Scientist: The target is the protein with UniProt accession Q9YDZ1: MVQGLPGEFEDYLYRVIASLYRYAERLVVVDYPSSPTRRSIDLIVSLPGSRVVLIKAIYDASLISKKEVEELSAVANSLGVSAVIIAERMGREDLLTGVVYDRYGVNMVNLETFENFVSGREEVYVTRYKDIYTVSISSEKLREKRLEKGLSLGHLAYMLKTSRKSIYEYERGVMSPSVEKAEKLVDILGEEILEPIDILTSPRKPVSKRDFDKPEEALVGEKLLELGFKVSHAKRTVVDLVAGRSGEEGVGSRIMIVVKRSREGRERMMSRIMKGVKMGSILSSSLYAVVNREEKSLIKDIDYTKTIVKDVREFINDVSRGRVEENEE

The starting design is a 95-residue helical minibinder: SPEELREAIRRIYEAIRIVLEAYELEEQGRLEEAMEKYREAVRILEEVLKELEKVLPRIDSEEERKAVERVIEFLREAIELYLEFVEELEKQLGE

Co-folded model of the target and the binder:
């Protein structure tokens, strides 16, 4: 039953939260903007092994647009974290358990698939692309097992009722077999040729980061790019700009920025700042609130141990002088 | 019109780089040079703004019109912001 009730969206999100509570080391709900179909990120989880994942959780993924997914992807890429969409259907089609779907370059799975993967109960081998289900195989193992059995490309192609070119392409990793072909391959060569999919990889095709919002945000973003950060501007989450940089000693720096939006009142901006602090906590990221000088007094009640309040010039001065290093003490 | 918008965006980022250069000059105590750079950036933005305002009435597509209107709004706000930098620097020079 596809009924567009507001509580139905929140019911699914709560189902996902309840499920993931057992596996996540930490979990933060991102509930801004208030509309589930207009926000790019619903959850951030930290999984064992310090693996952070940005999650879009929506029952019917056809209700999110390309723009929401592109923002999820860009933010994940800039922060150096993974992204995934958890959904039960895509329009008229239910998502199958054990199958990875693609939504604008982001992996999409149903909740059961995600649970089975993170718990270690089940590996994932199957991808759906458009109308075709394909199976992930190891090109190296495929060739190795074929040669061990003394089979030529032509012999294997004949057994599968496919072309020599297809076998060649499987062995080069250019093409993946259909489920039907993969079942035959496993029957002939053994299950060792199967390669598990890591559904928590970084997004594949990140979008351009130079979208115009506010001049303060643009100026700050360009400065961070000069300093070697990957930068993404965000419109559909609690923060306006995210930046990440790899360090020589491992995980680099992460910065998140909230900018006062046009016509945004004090209460709304403070709400975004408080939610941004929670987001920053799980990401081990500094949160900056970039405000004008008059606005600083309006937000003085916030816990400043996790939030750095600056005007644009003060921010630029701080990052130009390496003040991020001072904060890490 | 897409080409005009793309060129406008390129010039906006040029102005942003000039503002960052001006800020570096200001930090070095080279206040008059910084002032000249800030004003150069504002002039670039004002030129782009005027060009886009001339183009706006001729745009047929609603999608393109909204995109140009967003850039125009950005330009007005950016000019205001960078003029504030100029005003702050003028106070330092006057004192």
């Amino acid at each position: 039953m596809v009924q567009g009730l507001p509580g139905e969206f929140e019911d699914y999100l709560y189902r996902v939260i309840a499920s993931l509570y057992r596996y996540a080391e930490r979990l933060v709900v991102v509930d801004y903007p208030s509309s589930p179909t207009r926000r790019s990120i619903d959850l951030i989880v930290s999984l064992p092994g310090s693996r952070v994942v940005l999650i879009k959780a929506i029952y019917d993924a056809s209700l999110i647009s390309k723009k929401e997914v592109e923002e999820l992807s860009a933010v994940a890429n800039s922060l150096g974290v993974s992204a995934v969409i958890i959904a039960e259907r895509m329009g008229r089609e239910d998502l199958l358990t054990g199958v990875v779907y693609d939504r604008y370059g982001v992996n999409m799975v149903n909740l059961e698939t995600f649970e089975n993967f993170v718990s270690g109960r089940e590996e994932v081998y199957v991808t759906r692309y458009k109308d075709i289900y394909t199976v992930s195989i190891s090109s190296e193992k495929l060739r190795e097992k074929r040669l061990e059995k003394g089979l030529s490309l032509g012999h294997l192609a004949y057994m599968l009722k496919t072309s020599r070119k297809s076998i060649y392409e499987y062995e080069r990793g250019v093409m993946s077999p259909s489920v039907e072909k993969a079942e035959k391959l496993v029957d002939i060569l053994g299950e060792e040729i199967l390669e598990p999919i890591d559904i928590l990889t970084s997004p594949r095709k990140p979008v351009s980061k130079r979208d115009f919002d506010k001049p303060e945000e643009a100026l700050v973003g360009e400065k961070l790019l000069e300093l070697g950060f990957k930068v993404s501007h965000a419109k559909r989450t609690v923060v306006d700009l995210v930046a990440g940089r790899s360090g020589e000693e491992g995980v680099g720096s992460r910065i998140m920025i909230v900018v006062k939006r046009s016509r945004e009142g004090r209460e709304r901006m403070m709400s975004r700042i408080m939610k941004g602090v929670k987001m920053g906590s799980i990401l081990s990221s500094s949160l900056y609130a970039v405000v004008n000088r008059e606005e600083k007094s309006l937000i003085k009640d916030i816990d400043y141990t996790k939030t750095i309040v600056k005007d644009v010039r003060e921010f630029i001065n701080d990052v130009s002088r390496g003040r991020v290093e001072e904060n890490e003490e | 019109s897409p080409e005009e918008l793309r060129e406008a965006i390129r010039r906006i980022y040029e102005a942003i780089r000039i503002v960052l250069e001006a800020y570096e000059l200001e930090e070095q105590g080279r206040l008059e040079e910084a002032m000249e750079k800030y004003r150069e950036a504002v002039r670039i933005l004002e030129e782009v703004l005027k060009e886009l305002e001339k183009v706006l009435p001729r745009i047929d597509s609603e999608e393109e019109r909204k995109a140009v209107e967003r850039v125009i709004e950005f330009l007005r706000e950016a000019i205001e912001l960078y003029l504030e930098f100029v005003e702050e620097l003028e106070k330092q020079l006057g004192e």

Where do they meet?

Colleague: Binder helices 1 and 3 cover a nonpolar target patch formed by Phe212, Pro215, Leu219 and Ile316, bordered by charged residues such as Arg210, Glu222, Lys223 and Arg313. Any residue numbered above 95 is the target's. All structures and binding effects here are predicted, not measured.

Scientist: What happens with Ile9→Leu + Ile16→Tyr + Tyr23→His + Glu26→Asp, all in helix 1?

Colleague: Originally Ile9 touches target Phe212, Ile16 meets Leu219 and Glu222, Tyr23 lies against Arg313 and Ile316, and Glu26 pairs with Arg313. The variant is predicted to be damaging. The binder adopts a different pose, with Tyr16 against target Ile132, Thr134 and Met175. The combination probably disrupts the original fit, so the starting design stays.

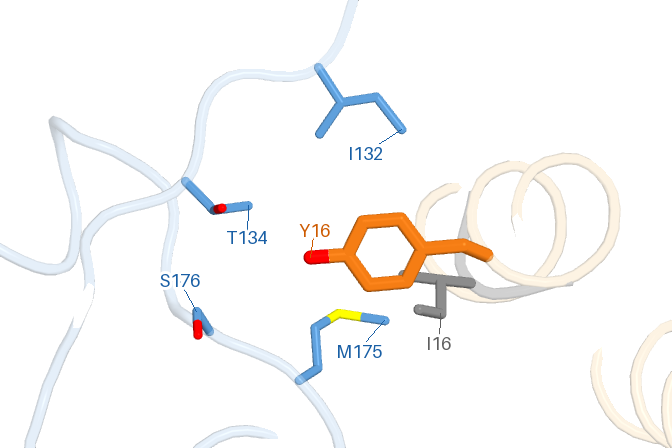
Ile16→Tyr near target Ile132, Thr134 and Met175, with the old binder overlaid on the new pose, the old side chain gray, the new orange and target residues blue. In every panel, a dashed line is a polar contact in that particular model; some don't hold up in repeat predictions, and the text doesn't count them.

Scientist: And Arg10→Glu + Tyr23→Phe + Lys66→Glu + Phe85→Tyr?

Colleague: Arg10 and Lys66 have no lasting target contact. Tyr23 hydrogen-bonds to the Arg313 backbone, and Phe85, in helix 3, touches Leu219 and Arg313. Predicted binding is improved, making this the best design so far. Phe23 gives up the hydrogen bond but adds target Leu219 and Val312, while Tyr85 keeps Arg313. A ring without a hydroxyl may settle better at position 23, though no single change can take the credit.

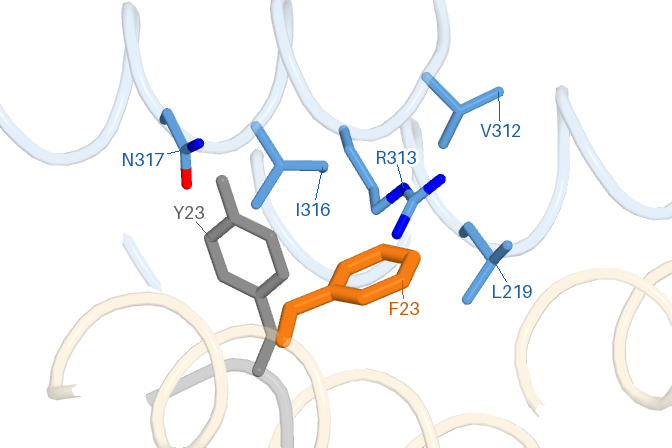
Tyr23→Phe beside target Leu219, Val312, Arg313 and Ile316.

Scientist: From there, what about Ala78→Val + Tyr85→Phe?

Colleague: In helix 3, Ala78 rests on target Pro215 and Tyr85 on Arg313. Predicted binding is reduced, and neither change is kept. Val78 still meets Pro215 and Phe85 reaches Leu219 and Val312, but binder Phe74 loses Ala218 and Phe23 loses Val312. The branched valine may crowd the proline and displace neighbouring side chains.

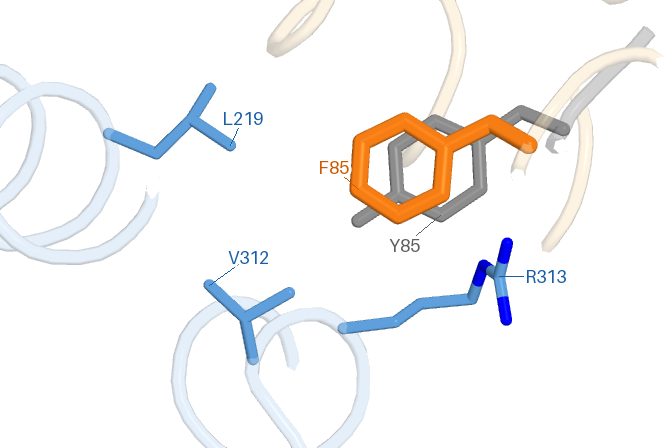
Tyr85→Phe with target Leu219, Val312 and Arg313.

Scientist: How does Phe23→Tyr + Glu66→Lys + Tyr85→Trp fare?

Colleague: Phe23 sits among target Leu219, Val312, Arg313 and Ile316, Tyr85 touches Arg313, and Glu66 has no steady partner. The variant is predicted to be tolerated, without a gain, and is not adopted. Tyr23 trades Leu219 and Val312 for a hydrogen bond to Asn317, while Trp85 covers Leu219 and Arg313. These shifts may cancel out.

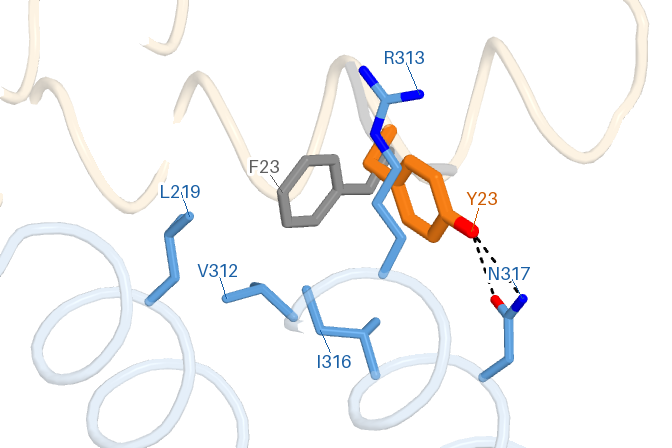
Phe23→Tyr with target Leu219, Arg313, Ile316 and Asn317.

Scientist: What of Tyr13→Gln + Glu27→Tyr + Ala78→Tyr?

Colleague: In helix 1, Tyr13 spans target Arg210, Phe212 and Glu222, and Glu27 forms a salt bridge with Arg321. Ala78 faces Pro215. Predicted binding is greatly reduced, so the variant is dropped. Gln13 retains only Arg210, Tyr27 replaces the salt bridge with a hydrogen bond, and Tyr78 puts a large ring against Pro215. Lost aromatic coverage, lost charge pairing and crowding could all contribute.

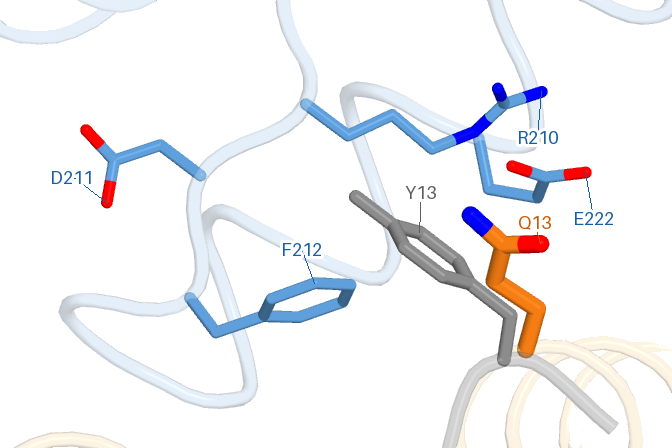
Tyr13→Gln near target Arg210, Phe212 and Glu222.

Scientist: And Arg17→Met + Glu66→Lys + Tyr85→Phe + Glu88→Met?

Colleague: Arg17, in helix 1, pairs with target Glu222 but lies near the similarly charged Arg210. In helix 3, Tyr85 touches Arg313, Glu88 forms a salt bridge with it, and Glu66 is free. Predicted binding is slightly improved, and this becomes the best design so far. Met17 rests against Glu222, Met88 against Arg313, and Phe85 against Leu219, Val312 and Arg313. Less repulsion and broader nonpolar contact may just outweigh the lost salt bridges.

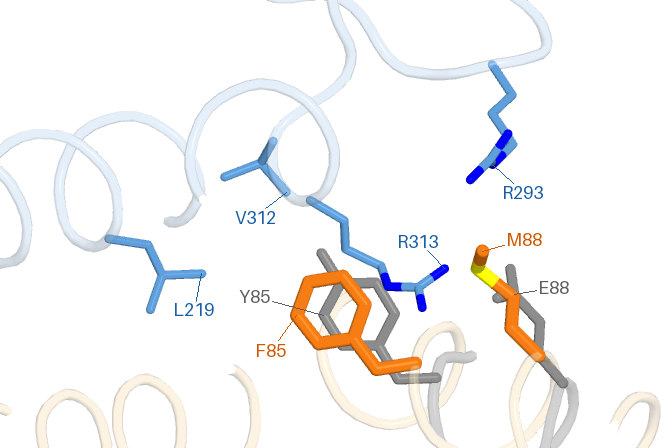
Tyr85→Phe + Glu88→Met with target Leu219, Val312 and Arg313.

Scientist: What does Met17→Arg + Phe23→Trp do?

Colleague: Met17 touches target Glu222, and Phe23 touches Leu219, Arg313 and Ile316. The pair is predicted to be slightly damaging and is set aside. Arg17 finds no stable partner, and Trp23 loses Leu219. The larger ring may fit less well, but the lost methionine contact could also matter.

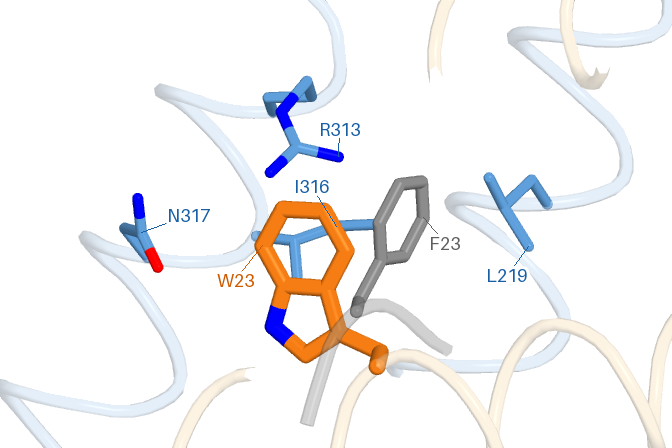
Phe23→Trp beside target Leu219, Arg313 and Ile316.

Scientist: How about Ala67→Tyr + Phe74→Tyr, in helix 3?

Colleague: Ala67 makes no regular contact, while Phe74 lies over target Lys214, Pro215 and Ala218. Predicted binding is essentially unchanged, so neither is retained. Tyr67 grazes Phe212, and Tyr74 adds Phe212 to the old contacts. Binder Glu24 loses its salt bridge to Lys223, perhaps offsetting any gain.

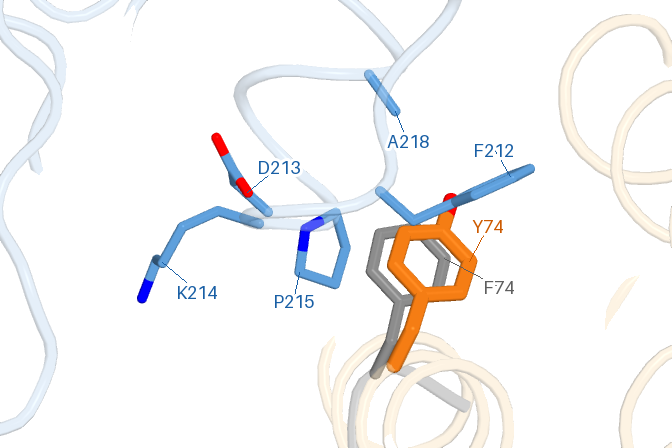
Phe74→Tyr with target Phe212, Lys214, Pro215 and Ala218.

Scientist: And Met17→Gln + Ala67→Tyr + Met88→Glu?

Colleague: The methionines touch target Glu222 and Arg313 respectively, and Ala67 has no partner. These changes are predicted to be tolerated, leaving the best design so far in place. Glu88 forms salt bridges with Arg293 and Arg313, while Gln17 and Tyr67 only brush the target. Exposed charge pairs may gain little because they compete with water.

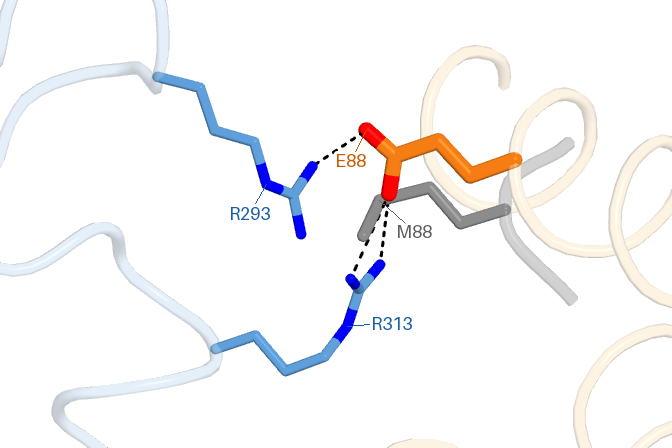
Met88→Glu with target Arg293 and Arg313.

Scientist: What comes of Ala67→Glu + Arg70→Glu?

Colleague: Neither helix 3 residue holds a steady target contact in this design. Predicted binding is about unchanged, and the pair is not carried forward. The glutamates do not engage the target either, which probably explains the indifference.

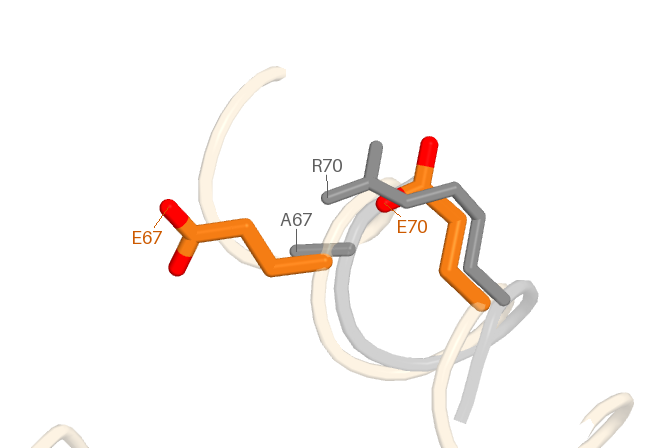
Ala67→Glu + Arg70→Glu, with no target residue near enough to show.

Scientist: What about Leu81→Ile + Met88→Glu?

Colleague: Leu81, in helix 3, lies against target Pro215 and Glu216, and Met88 against Arg313. This variant is predicted to be severely damaging and is discarded. Ile81 keeps the same partners and Glu88 pairs with Arg313, although binder Phe85 loses Leu219. The contacts hardly explain so large a drop. Since Glu88 is tolerated in another combination, suspicion falls on isoleucine, whose branch near the backbone may fit this helix poorly.

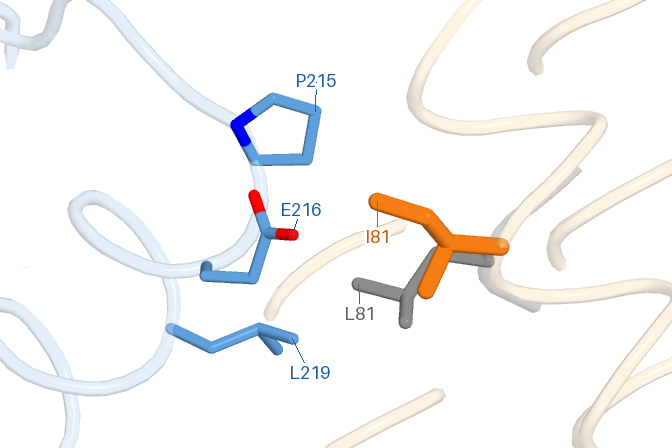
Leu81→Ile near target Pro215, Glu216 and Leu219.

Scientist: And Glu21→Arg + Lys66→Glu + Ala67→Tyr?

Colleague: Glu21 is in helix 1, the others in helix 3, and none consistently touches the target. The combination is predicted to be slightly advantageous and becomes the best design so far. Tyr67 lies against target Lys209 and hydrogen-bonds to the Arg210 backbone, while binder Ile9 and Ile12 gain Phe212. Arg21 and Glu66 remain unengaged. The extended interface may help, but Tyr67 brings no net gain in the earlier variants, so context seems to matter.

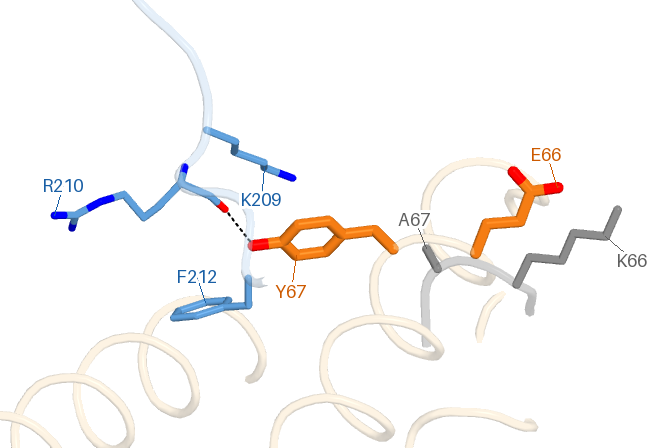
Lys66→Glu + Ala67→Tyr with target Lys209, Arg210 and Phe212.

Scientist: How does Phe74→Tyr + Met88→Glu fare on that design?

Colleague: Phe74 covers target Phe212 through Pro215, plus Ala218, and Met88 only skims Arg313. Predicted binding is probably reduced, so the pair is left out. Tyr74 loses Asp213, and Glu88 forms a salt bridge with Arg313. Binder Phe23 loses Leu219 and Arg313, and Arg70 loses a salt bridge to Asp211. Those indirect losses may outweigh the new pairing.

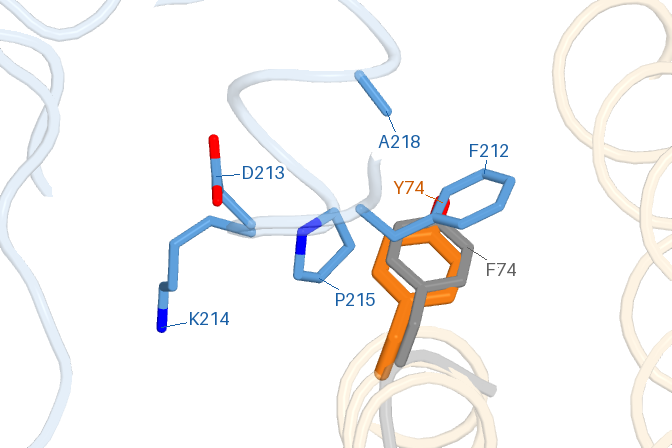
Phe74→Tyr with target Phe212, Asp213, Pro215 and Ala218.

Scientist: What happens with Arg70→His + Phe85→Met?

Colleague: Arg70 now pairs with target Asp211 while lying near the positive Lys235, and Phe85 touches Val312 and Arg313. Predicted binding is roughly unchanged, and neither change is kept. His70 hydrogen-bonds to the Phe212 backbone, while Met85 just reaches Val312. The new bond and relief from repulsion may balance the lost contacts.

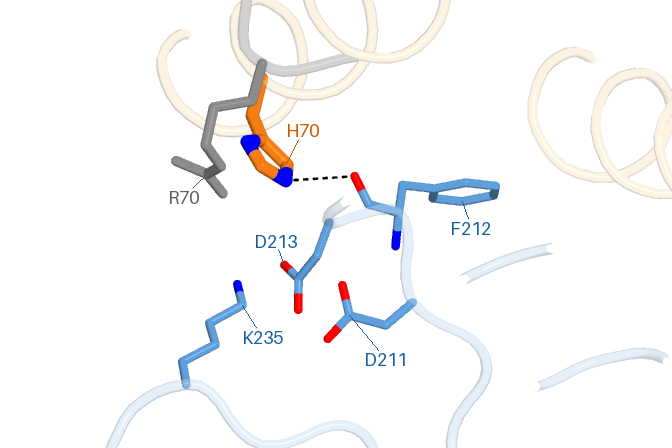
Arg70→His near target Asp211, Phe212 and Lys235.

Scientist: Which design is best overall?

Colleague: It carries Arg10→Glu + Arg17→Met + Glu21→Arg + Tyr23→Phe + Lys66→Glu + Ala67→Tyr + Glu88→Met, with position 85 back at phenylalanine. Predicted binding is greatly improved over the start. Its sequence is: SPEELREAIERIYEAIMIVLRAFELEEQGRLEEAMEKYREAVRILEEVLKELEKVLPRIDSEEEREYVERVIEFLREAIELYLEFVEMLEKQLGE

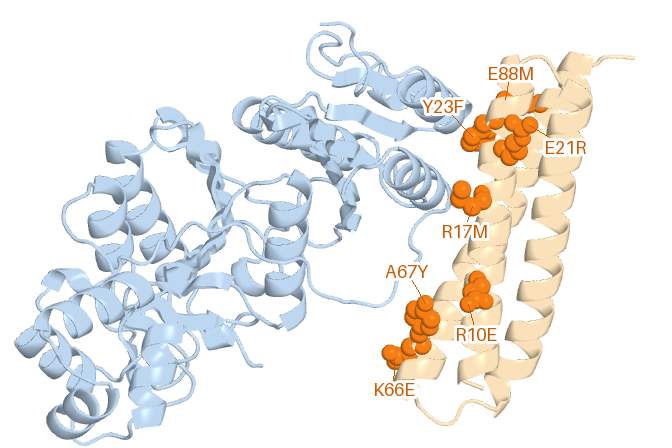
The final complex, with the target pale blue, the binder pale orange and side chains that differ from the start as orange spheres.

Scientist: So what does this target want from a binder?

Colleague: The predictions favor a nonpolar face with matching charges at its edge. On binder helix 1, Ile9, Ile12 and Tyr13 cover target Phe212, while Ile16, Val19, Leu20 and Phe23 surround Leu219. Binder Glu24, Glu26 and Glu27 pair with target Lys223, Arg313 and Arg321. On helix 3, aromatic Phe74, small Ala78 and Leu81 fit around target Pro215, and Tyr67 can reach Lys209 and Arg210. Position 85 accepts several large, mostly nonpolar side chains, and position 70 is permissive.

The predictions argue against bulk at 78, isoleucine at 81, replacing Tyr13 and Glu27, or remodelling several helix 1 contacts together, and more mildly against tryptophan at 23. A salt bridge from position 88 shows no clear benefit. Because every variant combines changes, these preferences for individual positions remain inferences.